The target is an ABC transporter substrate-binding protein from Comamonadaceae.

Target sequence: MTAHQPSKRQWIKGAAATVGTLAVAPQLWAQGSSAAPVRIGYAIARTGPWAAGAQVSQEPNYLLWAEQVNAAGDLSVKGTKRPIELIGYDDRSETETCVRTYEKLMGSDKVDLILPPWGSGANFAIAPLANRFGYPLLAPTALSRKLIDM

Starting nanobody, numbered sequentially along its chain: QVQLQESGGGLVQAGGSLRLSCAASGRTISTYTVGWFRQAPGKEREFVATILLRLGRTYYTDSVKGRFTISRDNAKNTVYLQMNSLKPDDTAVYYCAATEALLSRGRYSERYDYWGQGTQVTVSS

The two are predicted to dock like this:
């Protein structure tokens, strides 16, 4: 019984005297702005002829991935934990809508990262755009590794 | 292009209930993300609840979990916020907001494109 090696845990974590946070801690918690989410944008077929394929696995897997990362304590970006926020649009199975949406996400909204659309044609159409704006076009697993790489 | 109109606010005593409605016109919002936000005098607007209508997923801020329920009636192109066990701290102008985007978190007001004019909820002690 010794749980005590008080050891490791008690002295650092709890004490992190930081706790010296007296009653001020609540106000310091205004960190909400400093804990801004990692915004990840995409377009994908939710209506139109390609919707069934995209909605069977690809978009649900995006949602599941984001939930799993956030449930595990958010994404560590350069040592700071930030939640992932997905921002997904319906491209209606239309390549031109897909392209316009990615232009908005990268050029106007300036999201932090993007995820791919559904299908080879749409991916081929937006790849040059992503390259021009300097965005990697990676699946969630590869994206996670890129972000953790610090 | 989408207009939102809130209704159902009013004065209620603590412990009471109100049901807010957000009626949309201009376009069908059955696949939109719809959120409720509120703003008390002198305070920043804050997130209350969101529904991803296509998926039926709902999210709530911690202070309203278990008391508020967001729901929809697609035939009426309307989203509701049922507010039970109201507290004086719930007093605010309540806003409905919508966007075509699926928002996996839905709590950031900057993501919403369309906003209603708000409806006042006042909870007296």
């Amino acid at each position: 019984m010794t749980a005590h090696q008080p050891s490791k845990r008690q002295w650092i974590k709890g004490a992190a005297a930081t706790v010296g946070t007296l009653a001020v801690a609540p106000q310091l918690w205004a960190q909400g702005s400093s804990a801004a989410p990692v915004r990840i944008g995409y377009a994908i077929a939710r209506t139109g002829p390609w919707a069934a394929g995209a909605q069977v696995s690809q978009e649900p897997n995006y949602l599941l991935w984001a939930e799993q990362v956030n449930a595990a304590g958010d994404l560590s970006v350069k040592g700071t934990k930030r939640p992932i926020e997905l921002i997904g649009y319906d491209d209606r199975s239309e390549t031109e809508t897909c392209v316009r949406t990615y232009e908005k996400l990268m050029g106007s909204d300036k999201v932090d990262l993007i995820l791919p659309p559904w299908g080879s044609g749409a991916n081929f159409a937006i790849a040059p755009l992503a390259n021009r704006f300097g965005y990697p076009l990676l699946a969630p697993t590869a994206l996670s590794r890129k972000l953790i790489d610090m | 292009q989408v207009q939102l109109q809130e209704s159902g606010g009013g004065l209620v005593q603590a412990g009471g209930s109100l049901r807010l409605s957000c009626a949309a016109s201009g376009r069908t919002i059955s696949t939109y993300t719809v959120g409720w936000f509120r703003q008390a005098p002198g305070k920043e607007r804050e997130f209350v609840a969101t529904i991803l209508l296509r998926l039926g997923r709902t999210y709530y801020t911690d202070s309203v979990k278990g008391r508020f329920t967001i729901s929809r009636d697609n035939a009426k192109n309307t989203v509701y916020l049922q507010m039970n066990s109201l507290k004086p701290d719930d007093t605010a102008v309540y806003y409905c907001a919508a966007t075509e985007a699926l928002l996996s978190r839905g709590r950031y007001s900057e993501r919403y494109d369309y906003w209603g004019q708000g409806t006042q909820v006042t909870v007296s002690s």

All structures and outcomes here come from computational prediction rather than from measurement.

## Trial 1

Problem: In the model, do the binder mutations L102H and R105V tighten or loosen the complex?

Solution: They loosen the modelled complex, so the starting design remains the reference. H102 gains hydrogen bonds to target R46 and E59 but loses leucine's contact with target L63. V105 touches target E85 but no longer reaches P83. The lost packing may outweigh the polar gains.

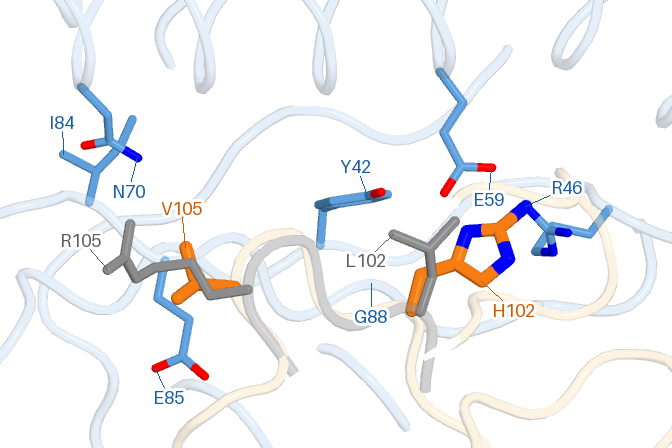
L102H and R105V near target R46, E59 and E85, with old side chains gray, new ones orange and target residues blue. The close-ups each come from a single predicted structure, whose polar contacts are dashed; the discussion ignores those that don't recur across predictions.

## Trial 2

Problem: Do Y59W and Y108F improve predicted binding?

Solution: No, they make it worse. Binder Y59 grazes target E67, whereas W59 finds no lasting contact. F108 lies against target P37 and E85 just as tyrosine does. These small differences do not clearly explain the decline.

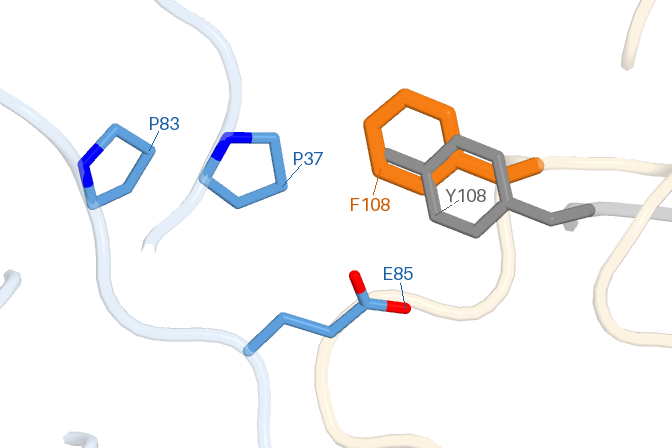
Y108F beside target P37, P83 and E85.

## Trial 3

Problem: Would you expect A101L and R111K to destabilise the complex?

Solution: Yes, it is likely much destabilised, and the binder cannot be placed reliably. In the reference, A101 rests on target Y89 and R111 forms a salt bridge with target E85. Lysine keeps the charge, so crowding by leucine is a plausible cause, though neither mutation is tested alone.

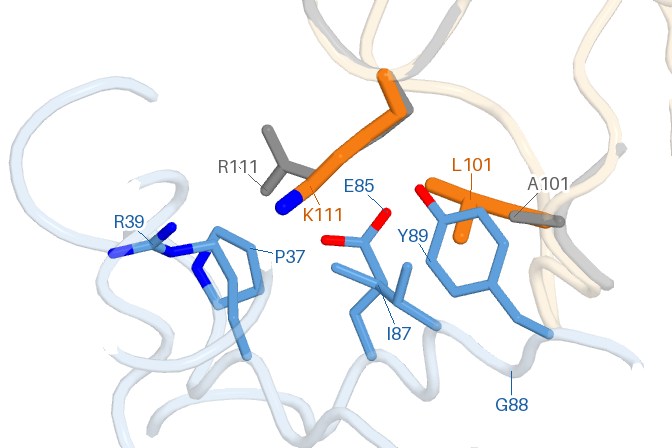
A101L and R111K overlaid on the reference pose, near target R39, E85 and Y89.

## Trial 4

Problem: Do A101P and Y108S tighten or loosen the modelled complex?

Solution: They loosen it greatly, leaving no trustworthy pose. Proline may distort the binder's CDR3 loop beside target Y89, while serine removes the ring that covers target P37 and E85.

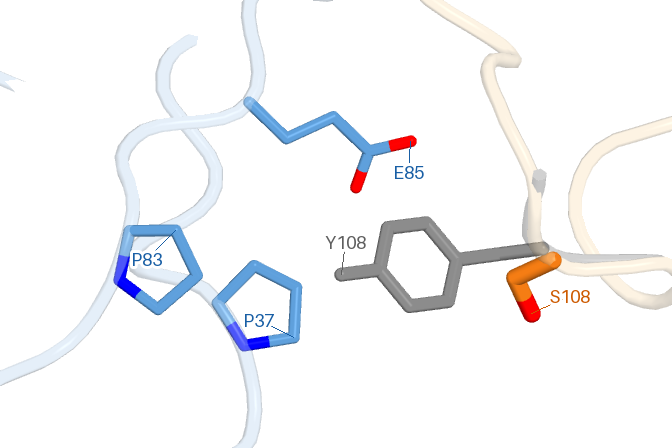
Y108S overlaid on the reference pose, near target P37 and E85.

## Trial 5

Problem: Are T31D and R111F predicted to improve binding?

Solution: Yes, and this variant becomes the reference. Binder R111 pairs with target E85 but sits close to the positive target R39. F111 gives up the salt bridge, still touches both residues and adds target I87, probably relieving repulsion while burying nonpolar surface. The pose shifts, and binder S104, R105 and G106 gain backbone hydrogen bonds to target E85. Position 31, in CDR1, makes no stable contact before or after, although its contribution cannot be excluded.

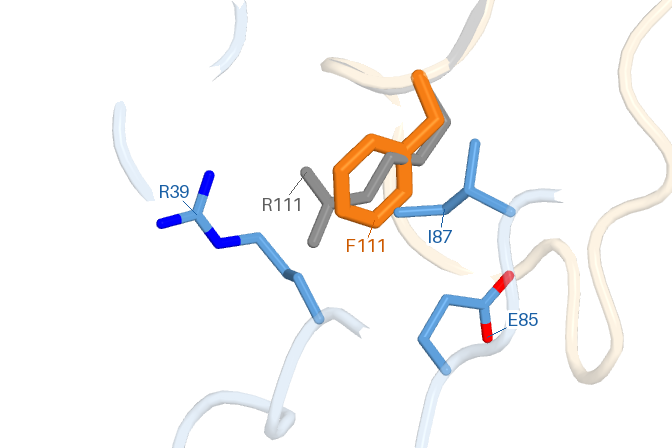
R111F near target R39, E85 and I87, with the old binder overlaid on the new pose.

## Trial 6

Problem: Would you expect R57K and F111L to destabilise the complex?

Solution: No, it is likely stabilised, and both mutations join T31D in the reference. As the pose adjusts, position 57 in CDR2 trades its salt bridge with target E67 for a glancing touch. L111 keeps target E85 and I87 but leaves R39. A compact hydrophobic side chain may fit this strand better, but the contacts alone do not explain the gain.

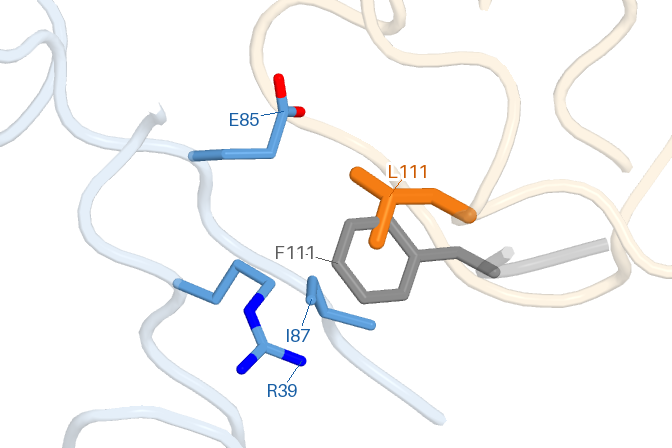
F111L beside target R39, E85 and I87.

## Trial 7

Problem: In the model, do K57R and L111R tighten or loosen the complex?

Solution: They loosen the modelled complex. The arginines restore salt bridges to target E67 and E85, and binder R54 gains a hydrogen bond to target Q55. However, R111 again approaches target R39, and in the shifted pose binder residues 104 to 106 lose their backbone bonds to E85. Those bonds, and avoiding like charges, seem to matter more than the salt bridges.

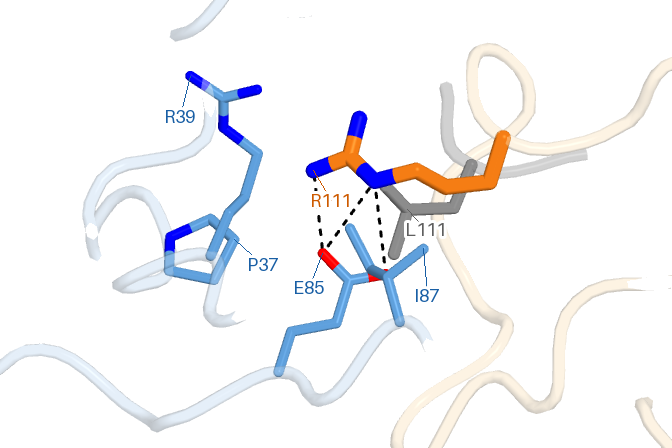
L111R beside target R39, E85 and I87.

## Trial 8

Problem: Do R54L and Y112D improve predicted binding?

Solution: No, they make it far worse, and the binder's placement becomes uncertain. R54, in CDR2, lies against target R46 despite their like charges, and that packing may be useful. Binder Y112 has no persistent target contact but could support the shape of CDR3.

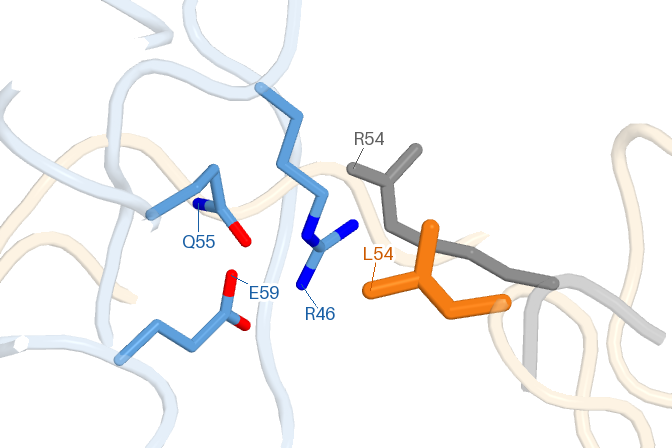
R54L overlaid on the reference pose, near target R46, Q55 and E59.

## Trial 9

Problem: Would you expect E100N and Y108H to destabilise the complex?

Solution: No, stability likely stays about the same, and the reference is kept. N100 rests on target Y89 as glutamate does, suggesting that the charge is dispensable. In a shifted pose, H108 retains target P37 but loses E85.

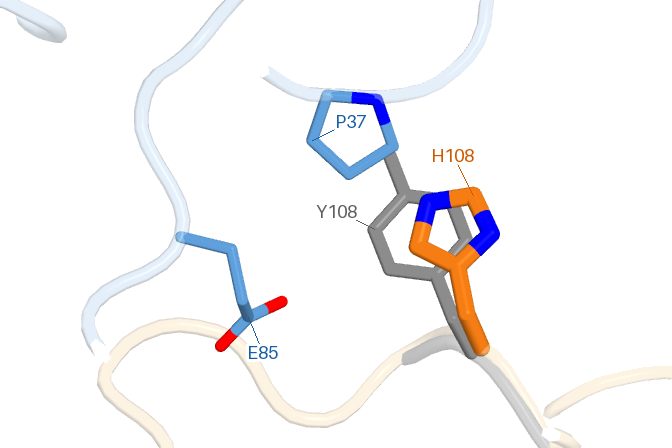
Y108H near target P37 and E85, with the old binder overlaid on the new pose.

## Trial 10

Problem: Do L103H and Y108F tighten or loosen the computed complex?

Solution: They loosen it sharply, and no dependable pose emerges. Binder L103 meets target I87, a hydrophobic pairing that polar histidine probably suits poorly. F108 preserves its contacts in trial 2, which points toward L103H, though that trial also loses ground.

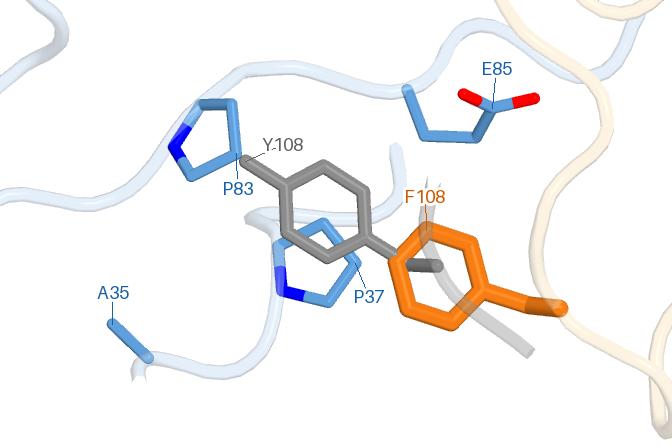
Y108F beside target A35, P37 and E85.

## Trial 11

Problem: Are K57N and S104F predicted to improve binding?

Solution: No, predicted binding is much worse. Binder S104 hydrogen-bonds to the backbone of target L86 through both its own backbone and its hydroxyl. F104 loses the hydroxyl bond and reaches A66 and E67 on the target helix. The pose moves, binder E100 leaves target Y89, and N57 loses lysine's faint contact with E67. The bulky ring may displace the loop.

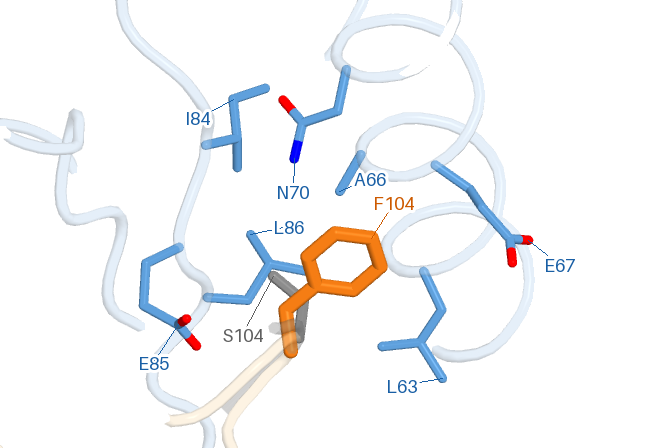
S104F among target A66, E67, E85 and L86.

## Trial 12

Problem: Would you expect S104W and Y114P to destabilise the complex?

Solution: Yes, it is likely destabilised by a wide margin. W104 adds packing with target L63, A66, E67 and N70 and a hydrogen bond to E67, which also gains a salt bridge from binder R105. Yet the pose shifts and serine's hydroxyl bond to target L86 disappears, a loss the new contacts may not repay. P114, like the tyrosine it replaces, has no steady target partner but could disturb the base of CDR3.

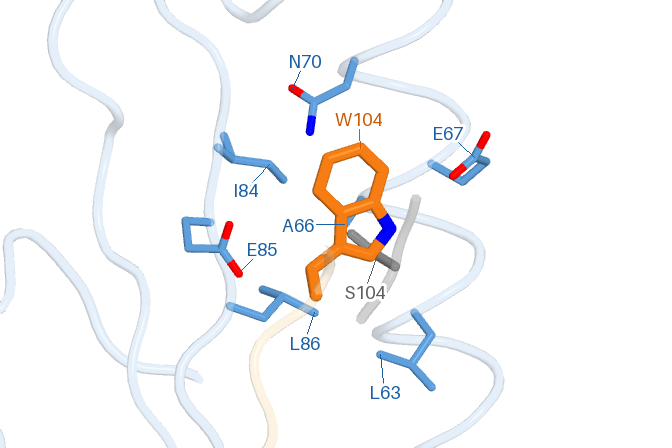
S104W among target L63, A66, E67, N70 and L86.

## Trial 13

Problem: In the model, do L102N and G106A tighten or loosen the complex?

Solution: They loosen it severely, leaving the predicted arrangement unresolved. Binder L102 leans on target R46 and pairs backbones with target G88, while the backbone of binder G106 bonds to target E85. Asparagine may weaken the packing, and alanine may hinder a turn that glycine allows.

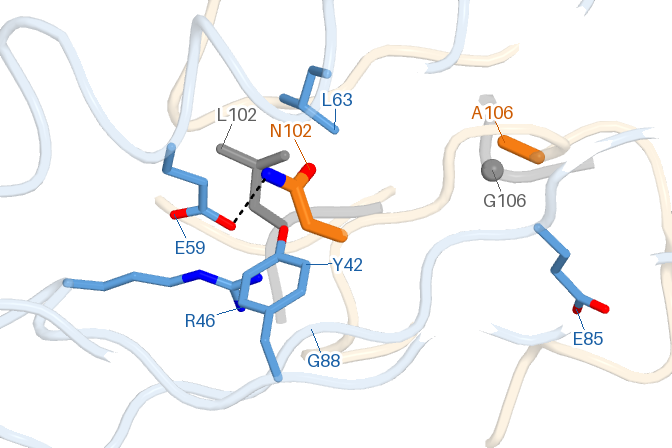
L102N and G106A near target R46, E85 and G88.

## Trial 14

Problem: Do T99L and A101Y improve predicted binding?

Solution: No, they make it far worse, with no convincing placement. Binder T99 brushes target Y89, and A101 sits against it. Both mutations add bulk, and together with trials 3 and 4 this suggests little spare room at position 101.

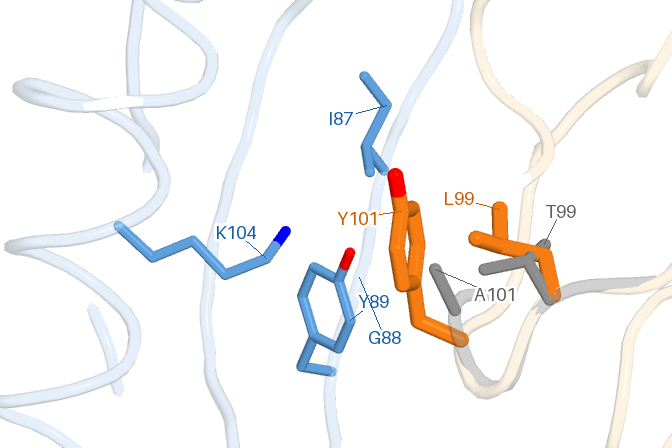
T99L and A101Y overlaid on the reference pose, near target I87, G88 and Y89.

## Trial 15

Problem: Would you expect Y59G and S109M to destabilise the complex?

Solution: No, stability is likely about unchanged, and the reference stands. Neither binder position holds a target contact before or after, which fits the neutral result.

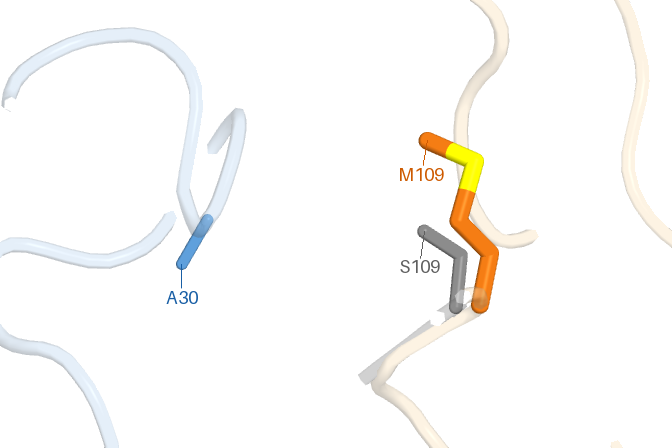
S109M with target A30.

## Trial 16

Problem: Do R105L and Y108I tighten or loosen the modelled complex?

Solution: Neither; it is roughly unchanged, so they are not carried forward. L105 keeps the backbone bond to target E85 and adds packing with P37, P83, I84 and E85, while I108 retains only P37. As the pose shifts, binder L102 settles against target G88 and binder R107 hydrogen-bonds to target S34. The added contacts bring no clear predicted benefit.

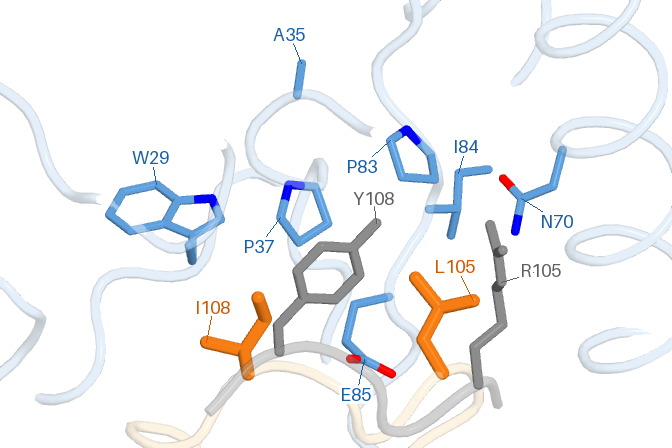
R105L and Y108I near target P37, P83, I84 and E85.

## What the target wants

The best design overall comes from trial 6 and carries T31D, R57K and R111L relative to the start.

Final sequence: QVQLQESGGGLVQAGGSLRLSCAASGRTISDYTVGWFRQAPGKEREFVATILLRLGKTYYTDSVKGRFTISRDNAKNTVYLQMNSLKPDDTAVYYCAATEALLSRGRYSELYDYWGQGTQVTVSS

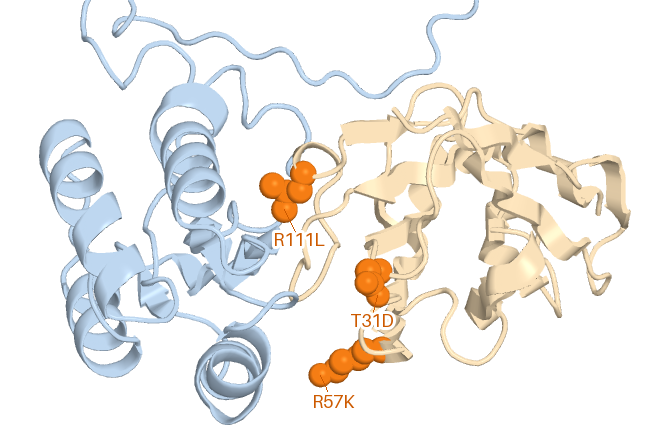
The final complex, with the target pale blue, the binder pale orange and side chains that differ from the start as orange spheres.

The predictions favor a CDR3 loop that runs along the target strand from E85 to Y89. Binder L102 and S104 pair backbones with target G88 and L86, and the binder backbone from 104 to 106 holds target E85. Because the mutations come in pairs, preferences at single positions remain inferences.

On the binder, the favored side chains are a small alanine at 101, hydrophobic leucines at 102 and 103, serine with its hydroxyl at 104, and glycine at 106. Position 111 does best with an uncharged, hydrophobic residue over target I87, and R54 and Y112 appear worth keeping. Positions 100, 105, 108 and 109 accept some substitutions, with the tolerated residues at 108 still touching target P37.

The predictions argue against bulk at binder 101 or 104, polar replacements at 102 or 103, and a positive charge at 111 beside target R39. Extra salt bridges or packing do not appear worth disturbing the loop's fit along the strand.